Biochemist: The target is a putative transcriptional regulator from Hyphomicrobiales, and the binder is a nanobody.

Target sequence: MADHDWEADPRPFSECLKAWVAERGWTRNQAAAELRVPRSTYDKWCDGGKCDREASLRRLMTLIDRAGP

Starting nanobody: EVQLLESGGGLVQPGGSLRLSCAASGRTSSIYRIGWFRQAPGKGREFVATIQWDGDNTYYGDSVKGRFTISRDNSKNTAYLQMNSLRAEDTAVYYCAALVNKRYLIRKDRHYGYWGQGTQVTVSS

Predicted structure:
């Protein structure tokens, strides 16, 4: 959602990431491309695997939401 | 620039069907999604449906799920909205809109950058 604070969201990162991607209608291939990671890395994150970039990605997701028109 | 032109609106009885068309021209390769929105008299603009321009991914508003189908024919640069089982509550001006920025929200009218002029749909006995 626009203006959502993903850094403060208590859900696991996998759930936040999937929700944020769903708001944009992206396929997994599109999401991996937009985040500039290999598809396998993106799938791992969606499936609950460790993401060393979680804090920075939550910040990026929040900034992208707030930079809308 | 992207230009959009809706057609296919009209008067129909409850339970009837209509098919709306949205013809796109200009920089159509820049389109990420085509959406349909509607505005009834005295109400805000409501999300109806959205489809990927180069894919099959679709989403529908809750009030139209199961009754409306969005589709596209890129050989004609045209998106369609098939409206079945029409009700008086579907009476509105229907707009097609183009979303260019893939990072924007697909259900938010403010995020669609290009708009048609609208076509009137009236459902009345």
């Amino acid at each position: 959602m626009a203006d959502h604070d993903w850094e403060a969201d208590p859900r696991p990162f996998s759930e936040c990431l999937k929700a944020w991607v769903a708001e944009r209608g992206w396929t997994r291939n599109q999401a991996a491309a937009e985040l500039r990671v290999p598809r396998s890395t993106y799938d791992k994150w969606c499936d609950g695997g460790k993401c060393d970039r979680e804090a920075s990605l939550r910040r990026l997701m929040t900034l992208i939401d707030r930079a809308g028109p | 620039e992207v230009q959009l032109l809706e057609s296919g609106g009209g008067l129909v009885q409850p339970g009837g069907s209509l098919r709306l068309s949205c013809a796109a021209s200009g920089r159509t390769s820049s389109i990420y999604r085509i959406g349909w929105f509607r505005q009834a008299p005295g109400k805000g603009r409501e999300f109806v449906a959205t489809i990927q321009w180069d894919g099959d991914n679709t989403y529908y508003g809750d009030s139209v799920k199961g009754r409306f189908t969005i589709s596209r024919d890129n050989s004609k640069n045209t998106a369609y909205l098939q409206m079945n089982s029409l009700r008086a509550e579907d009476t509105a001006v229907y707009y097609c809109a183009a979303l260019v920025n893939k990072r924007y929200l697909i259900r938010k009218d403010r995020h669609y950058g290009y708009w048609g002029q609208g076509t009137q749909v009236t459902v009345s006995s």

Where do they meet?

Structural biologist: The site spans the target's helix end at Glu23 and Arg24, the loop from Gly25 to Thr27, helical Glu34 and Ile64, and the tail at Gly68 and Pro69. The nanobody engages it mainly through CDR3. Numbering runs sequentially along each chain, without an antibody scheme. All structures and binding changes here are computational predictions, not experimental observations.

Biochemist: What does the first step, p.Arg103Val in CDR3, do?

Structural biologist: It is predicted to be harmless but no better, so the baseline stays. Valine keeps the backbone hydrogen bond to target Arg24 and the packing on Trp26, but loses arginine's salt bridge to Glu34 and contact with Ile64. Those two apparently bring arginine little net benefit.

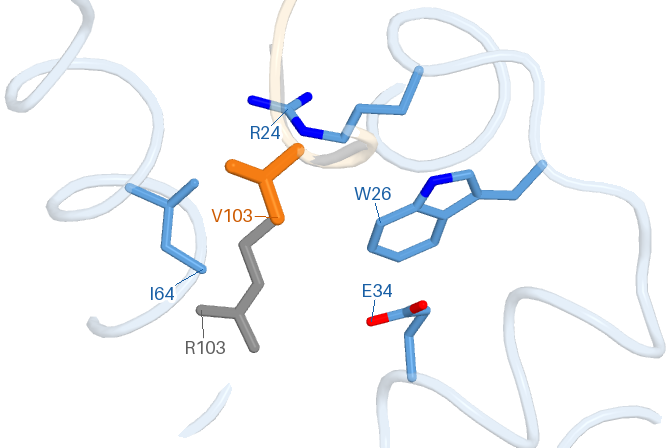
The p.Arg103Val mutation, with the old side chain gray, the new one orange, and target Arg24, Trp26, Glu34 and Ile64 blue. Here and below, any dashes link polar atoms that lie close in one sampled model; a bond that most other predictions lack is treated as absent in the text.

Biochemist: And p.Asn57Trp + p.Lys102Leu, in CDR2 and CDR3?

Structural biologist: The pair is far inferior by the score and is dropped. In the baseline, Asn57 grazes target Gly25, and the Lys102 backbone hydrogen-bonds to target Trp26. The variant cannot be placed reliably on the target, and this step cannot tell us which mutation is responsible.

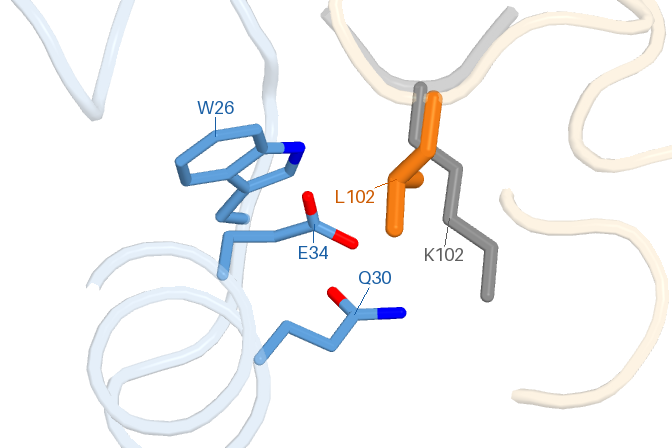
The p.Lys102Leu mutation beside target Trp26, Q30 and Glu34.

Biochemist: What about p.Tyr59Met in CDR2?

Structural biologist: It is about level by the score, so tyrosine stays. Tyr59 rests against target Gly25, whereas methionine only brushes Ala22. Binder Arg107 gains a salt bridge to target Glu23, while binder Arg103 and Ile106 lose their packing on Ile64 and Gly25, respectively. These shifts may cancel out.

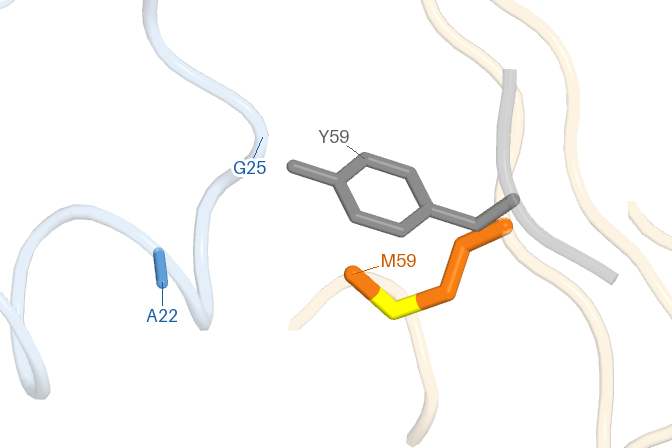
The p.Tyr59Met mutation with target Ala22 and Gly25.

Biochemist: How does p.Asn57Ile fare?

Structural biologist: It is predicted to be helpful and becomes the baseline. Isoleucine lightly touches target Thr27 as well as Gly25, and binder Arg33 in CDR1 gains a hydrogen bond to the Gly25 backbone. With such faint direct contact, the benefit may come partly from how the neighbouring loops settle.

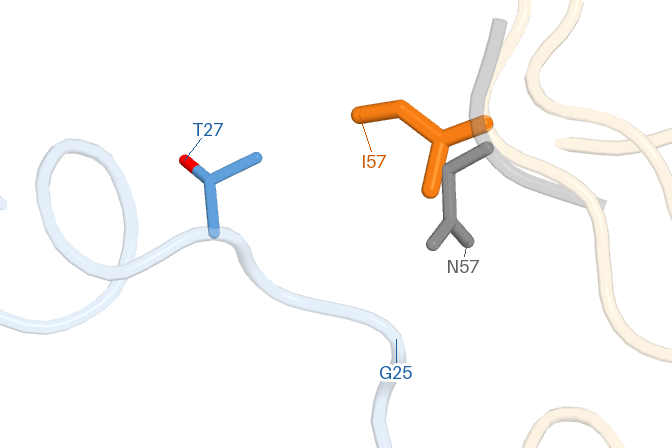
The p.Asn57Ile mutation near target Gly25 and Thr27.

Biochemist: Back in CDR3, what happens with p.Tyr104His?

Structural biologist: The variant is less likely to bind, by the model, and is set aside. Tyrosine lies against both Gly68 and Pro69 of the target, while histidine reaches only Pro69. The smaller ring probably covers the tail less well.

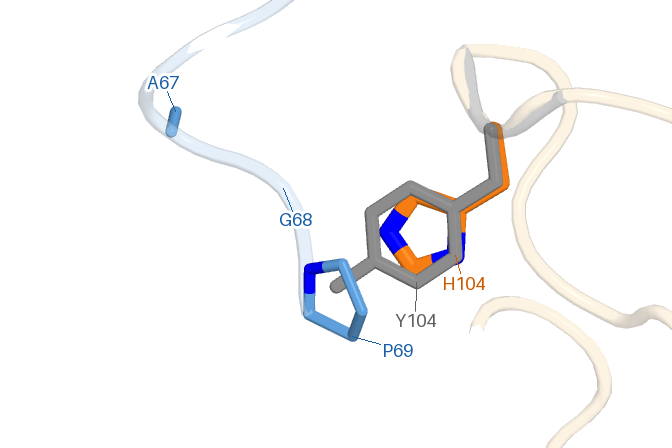
The p.Tyr104His mutation with target Ala67, Gly68 and Pro69.

Biochemist: And p.Ile106Arg, further along that loop?

Structural biologist: It is predicted to be very harmful, so isoleucine remains. Ile106 makes a backbone-to-backbone hydrogen bond with target Glu23 and nestles against Arg24 and Gly25. With arginine, no dependable complex emerges. A long, positive side chain may be hard to accommodate so close to the target's backbone and its Arg24.

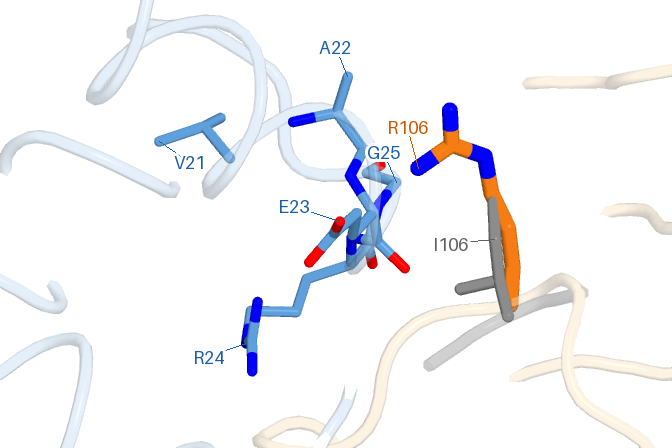
The p.Ile106Arg variant laid onto the baseline pose, with target Glu23, Arg24 and Gly25.

Biochemist: What does p.His111Arg do, late in CDR3?

Structural biologist: It is inferior by the score and is not kept. Histidine's packing on target Pro69 gives way to hydrogen bonds with the backbones of Asp65 and Ala67, and binder Arg110 gains one to the Pro69 backbone. Exposed hydrogen bonds compete with water, so they may not repay the lost packing.

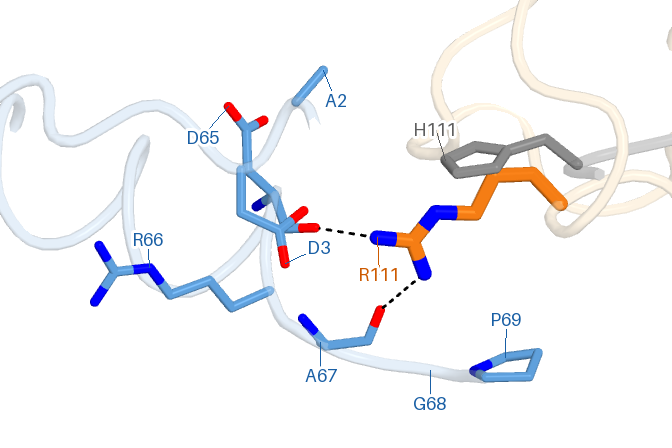
The p.His111Arg mutation among target Asp65, Ala67 and Pro69.

Biochemist: How about p.Tyr104Met?

Structural biologist: That design is much less likely to bind, by the model, and tyrosine stays. Methionine still touches target Gly68 and Pro69, so the contacts alone do not explain the drop. A flat, rigid ring may suit glycine and proline better than a flexible chain does.

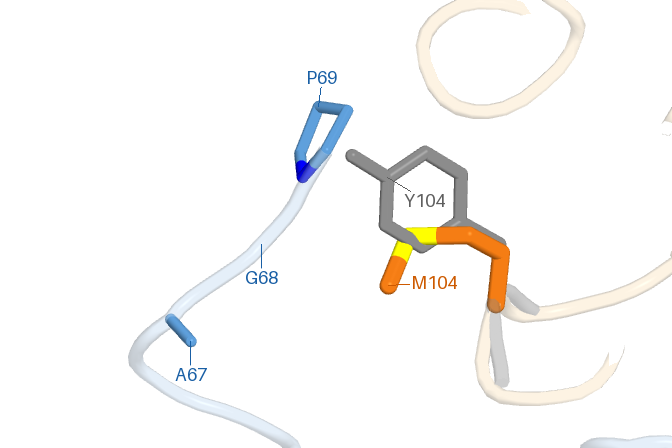
The p.Tyr104Met mutation beside target Ala67, Gly68 and Pro69.

Biochemist: What comes of p.Lys102Trp?

Structural biologist: It is far inferior by the score and is discarded. Lys102 bonds through its backbone to target Trp26, but the tryptophan variant has no trustworthy placement. Although tryptophan could make the same bond, its bulk may disturb the loop shape that presents it.

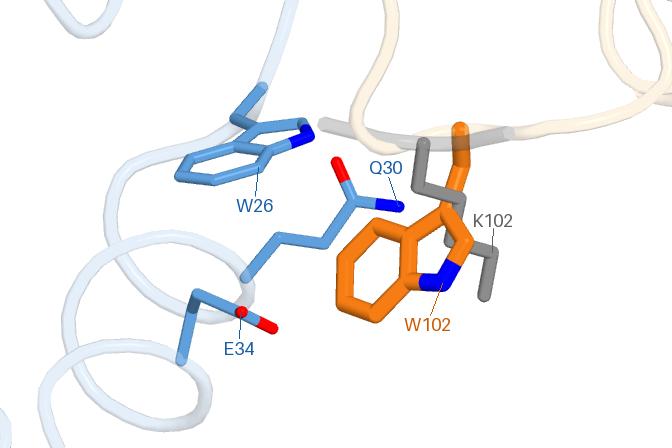
The p.Lys102Trp mutation with target Trp26, Gln30 and Glu34.

Biochemist: And p.Tyr59Asp + p.Arg103Tyr?

Structural biologist: The combination is superior by the score, and both mutations enter the baseline. Asp59 gives up the packing on target Gly25 and has no lasting target contact. Tyr103 preserves the backbone bond to target Arg24 and the contact with Ile64, replaces the Glu34 salt bridge with a hydrogen bond, and packs against Trp26 and Glu34. A ring with a polar tip plausibly suits this partly hydrophobic, partly charged patch, but the step does not isolate either mutation.

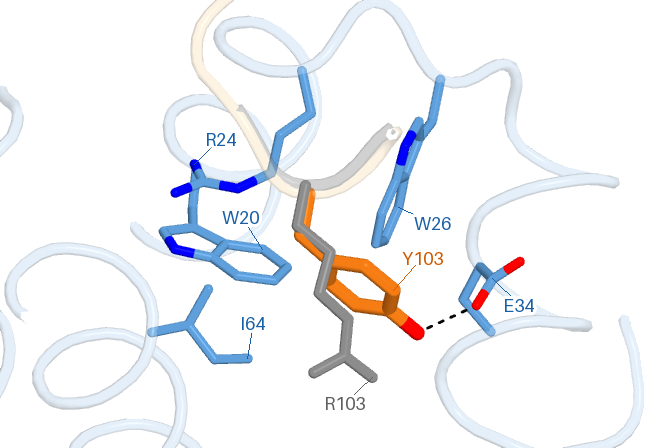
The p.Arg103Tyr mutation among target Arg24, Trp26, Glu34 and Ile64.

Biochemist: What is the result of p.Lys102Pro?

Structural biologist: It is predicted to be strongly harmful, so lysine is retained. In this baseline, Lys102 packs against target Glu34 and forms a salt bridge with it, besides its backbone bond to Trp26. Proline yields no reliable complex. It lacks both the charge and a backbone NH, and it restricts the loop, any of which could matter.

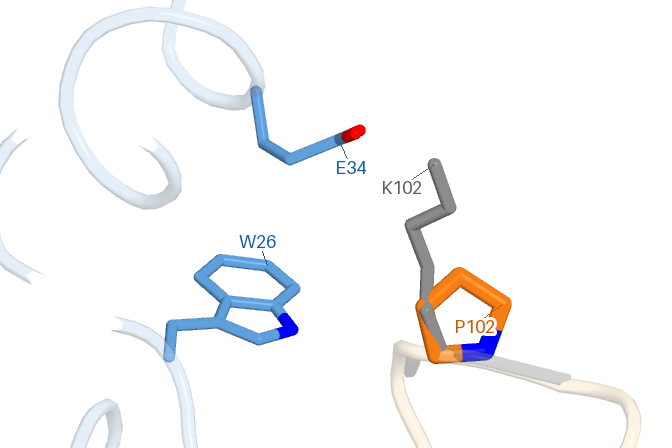
The p.Lys102Pro variant superimposed on the baseline pose, with target Trp26 and Glu34.

Biochemist: How does p.Ile57Tyr + p.His111Leu compare?

Structural biologist: It is far less likely to bind, by the model, and the baseline holds. Ile57 now rests on target Thr27, and His111 on target Pro69. The variant's position is too uncertain to read new contacts from, and either mutation, or their combination, could be the cause.

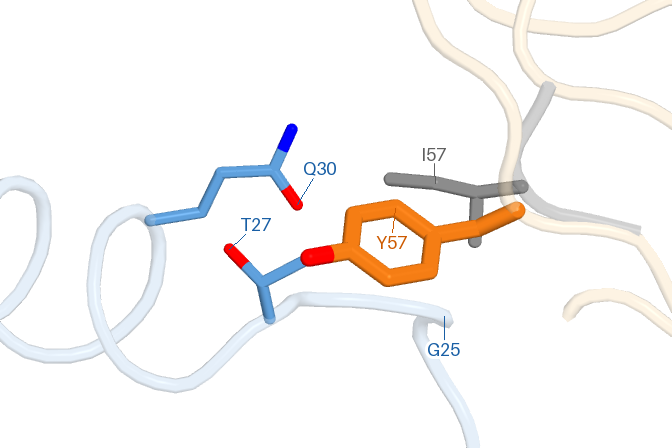
The p.Ile57Tyr mutation laid onto the baseline pose, with target Gly25, Thr27 and Gln30.

Biochemist: What about p.Leu105Lys in CDR3?

Structural biologist: It is predicted to be helpful and is carried forward. Leucine touches target Ala2 and Glu23, while lysine keeps only Glu23. A positive, water-compatible side chain may be more comfortable beside that acidic residue, although no salt bridge appears.

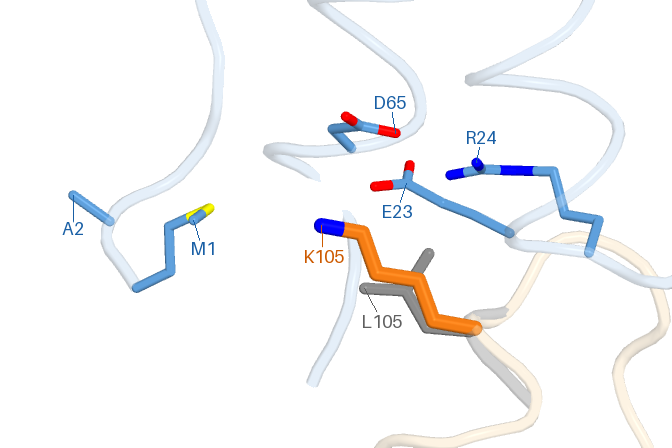
The p.Leu105Lys mutation near target Ala2, Glu23 and Asp65.

Biochemist: And p.Ile57Tyr on its own?

Structural biologist: It is predicted to be harmless, with no clear gain, so Ile57 stays. Tyrosine spreads over target Gly25 and Trp26 as well as Thr27, yet the wider contact brings no advantage. This points to p.His111Leu, alone or in combination, as the problem in the earlier pair, though the baseline has since changed.

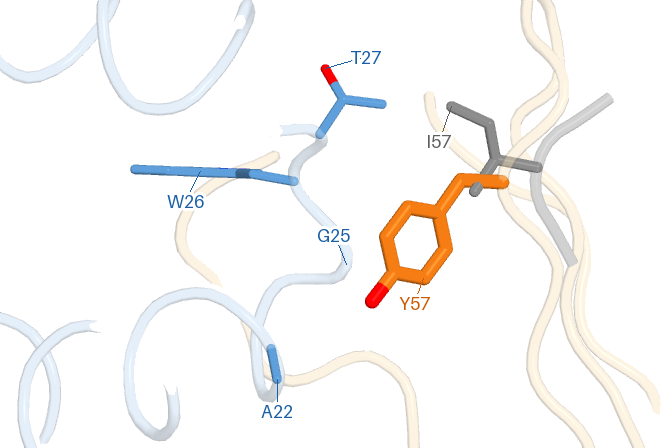
The p.Ile57Tyr mutation beside target Gly25, Trp26 and Thr27.

Biochemist: What does p.Tyr104Glu give?

Structural biologist: It is far inferior by the score and is rejected. Glutamate leaves target Gly68 and Pro69 and only skims Glu23 and Arg24, while binder His111 also loses Pro69. Together with histidine and methionine at this position, that suggests the tail prefers a large aromatic ring.

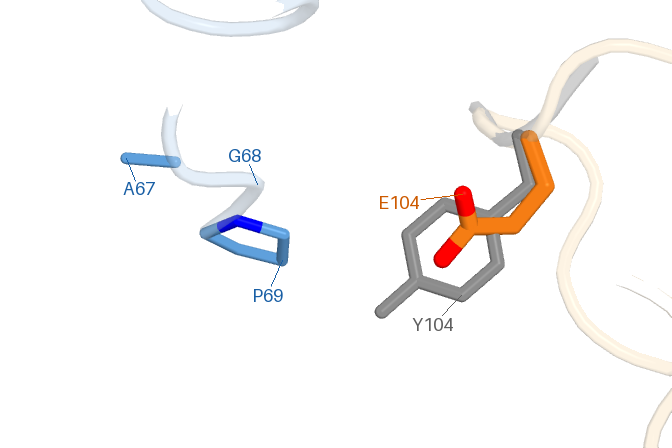
The p.Tyr104Glu mutation with target Ala67, Gly68 and Pro69.

Biochemist: How does p.Tyr103Lys turn out?

Structural biologist: It is predicted to be harmful, so Tyr103 remains. The backbone bond to target Arg24 survives, but the contacts with Trp26, Glu34 and Ile64 disappear. Binder Lys102 also loses its packing and salt bridge with Glu34, so the ring may both fill this patch and help position its neighbour.

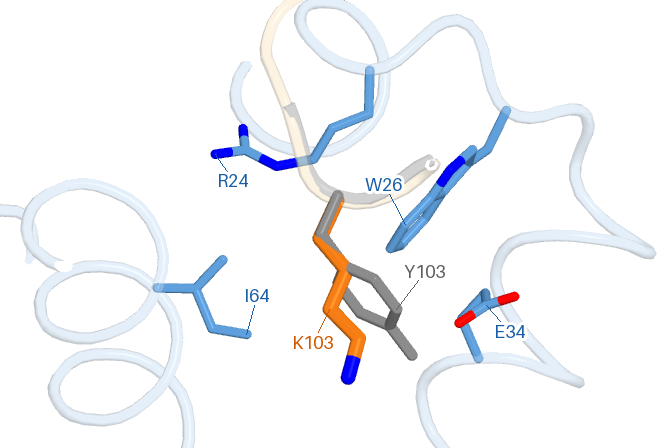
The p.Tyr103Lys mutation among target Arg24, Trp26, Glu34 and Ile64.

Biochemist: And p.Ile106Phe?

Structural biologist: It is much less likely to bind, by the model, and is not adopted. Phenylalanine keeps the backbone bond to target Glu23 and the packing on Arg24 and Gly25, and adds packing on Glu23. The contacts do not account for the loss. Since arginine also fares badly here, the position may need a compact, branched side chain.

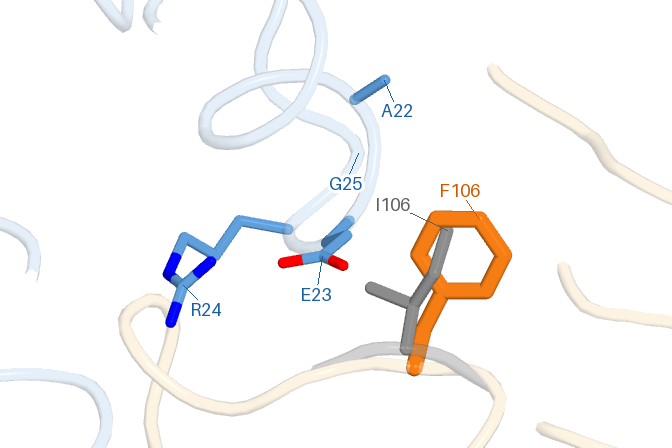
The p.Ile106Phe mutation beside target Glu23, Arg24 and Gly25.

Biochemist: Which design is best overall?

Structural biologist: The one carrying p.Asn57Ile + p.Tyr59Asp + p.Arg103Tyr + p.Leu105Lys. It is far superior to the starting nanobody by the score, and its interface is predicted with confidence.

Final nanobody: EVQLLESGGGLVQPGGSLRLSCAASGRTSSIYRIGWFRQAPGKGREFVATIQWDGDITDYGDSVKGRFTISRDNSKNTAYLQMNSLRAEDTAVYYCAALVNKYYKIRKDRHYGYWGQGTQVTVSS

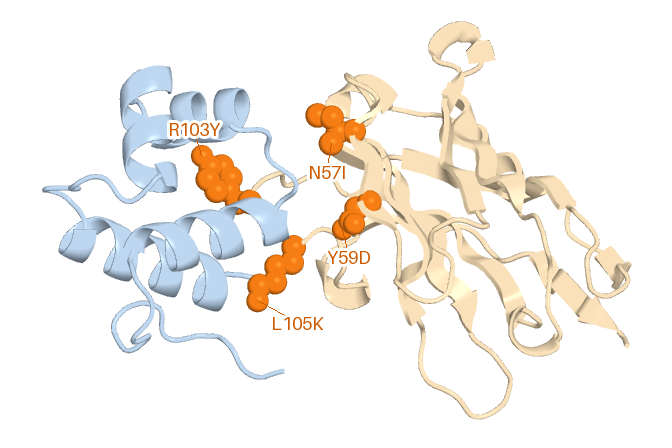
The final complex, with the target pale blue, the binder pale orange, and side chains that differ from the start as orange spheres.

Biochemist: So what does this target want from a binder?

Structural biologist: The predictions favor a CDR3 that lays its backbone along the target's helix end and loop, with binder positions 102, 103 and 106 hydrogen-bonding to Trp26, Arg24 and Glu23, respectively. Binder Tyr32, Arg33 and Gln52 add hydrogen bonds to target Arg24, Gly25 and Gln30.

Among the side chains tried, they favor lysine at 102 beside target Glu34, tyrosine at 103 across Trp26, Glu34 and Ile64, and compact isoleucine at 106. The target's tail is best served by the rings of binder Tyr104 and His111. Lysine is preferred to leucine at 105, either isoleucine or tyrosine suits 57, and 59 need not touch the target.

They disfavor tryptophan or proline at 102, lysine at 103, bulkier residues at 106, and replacing either ring at the tail. Extra contacts are no guarantee of better predicted binding, especially when hydrogen bonds come at the cost of packing.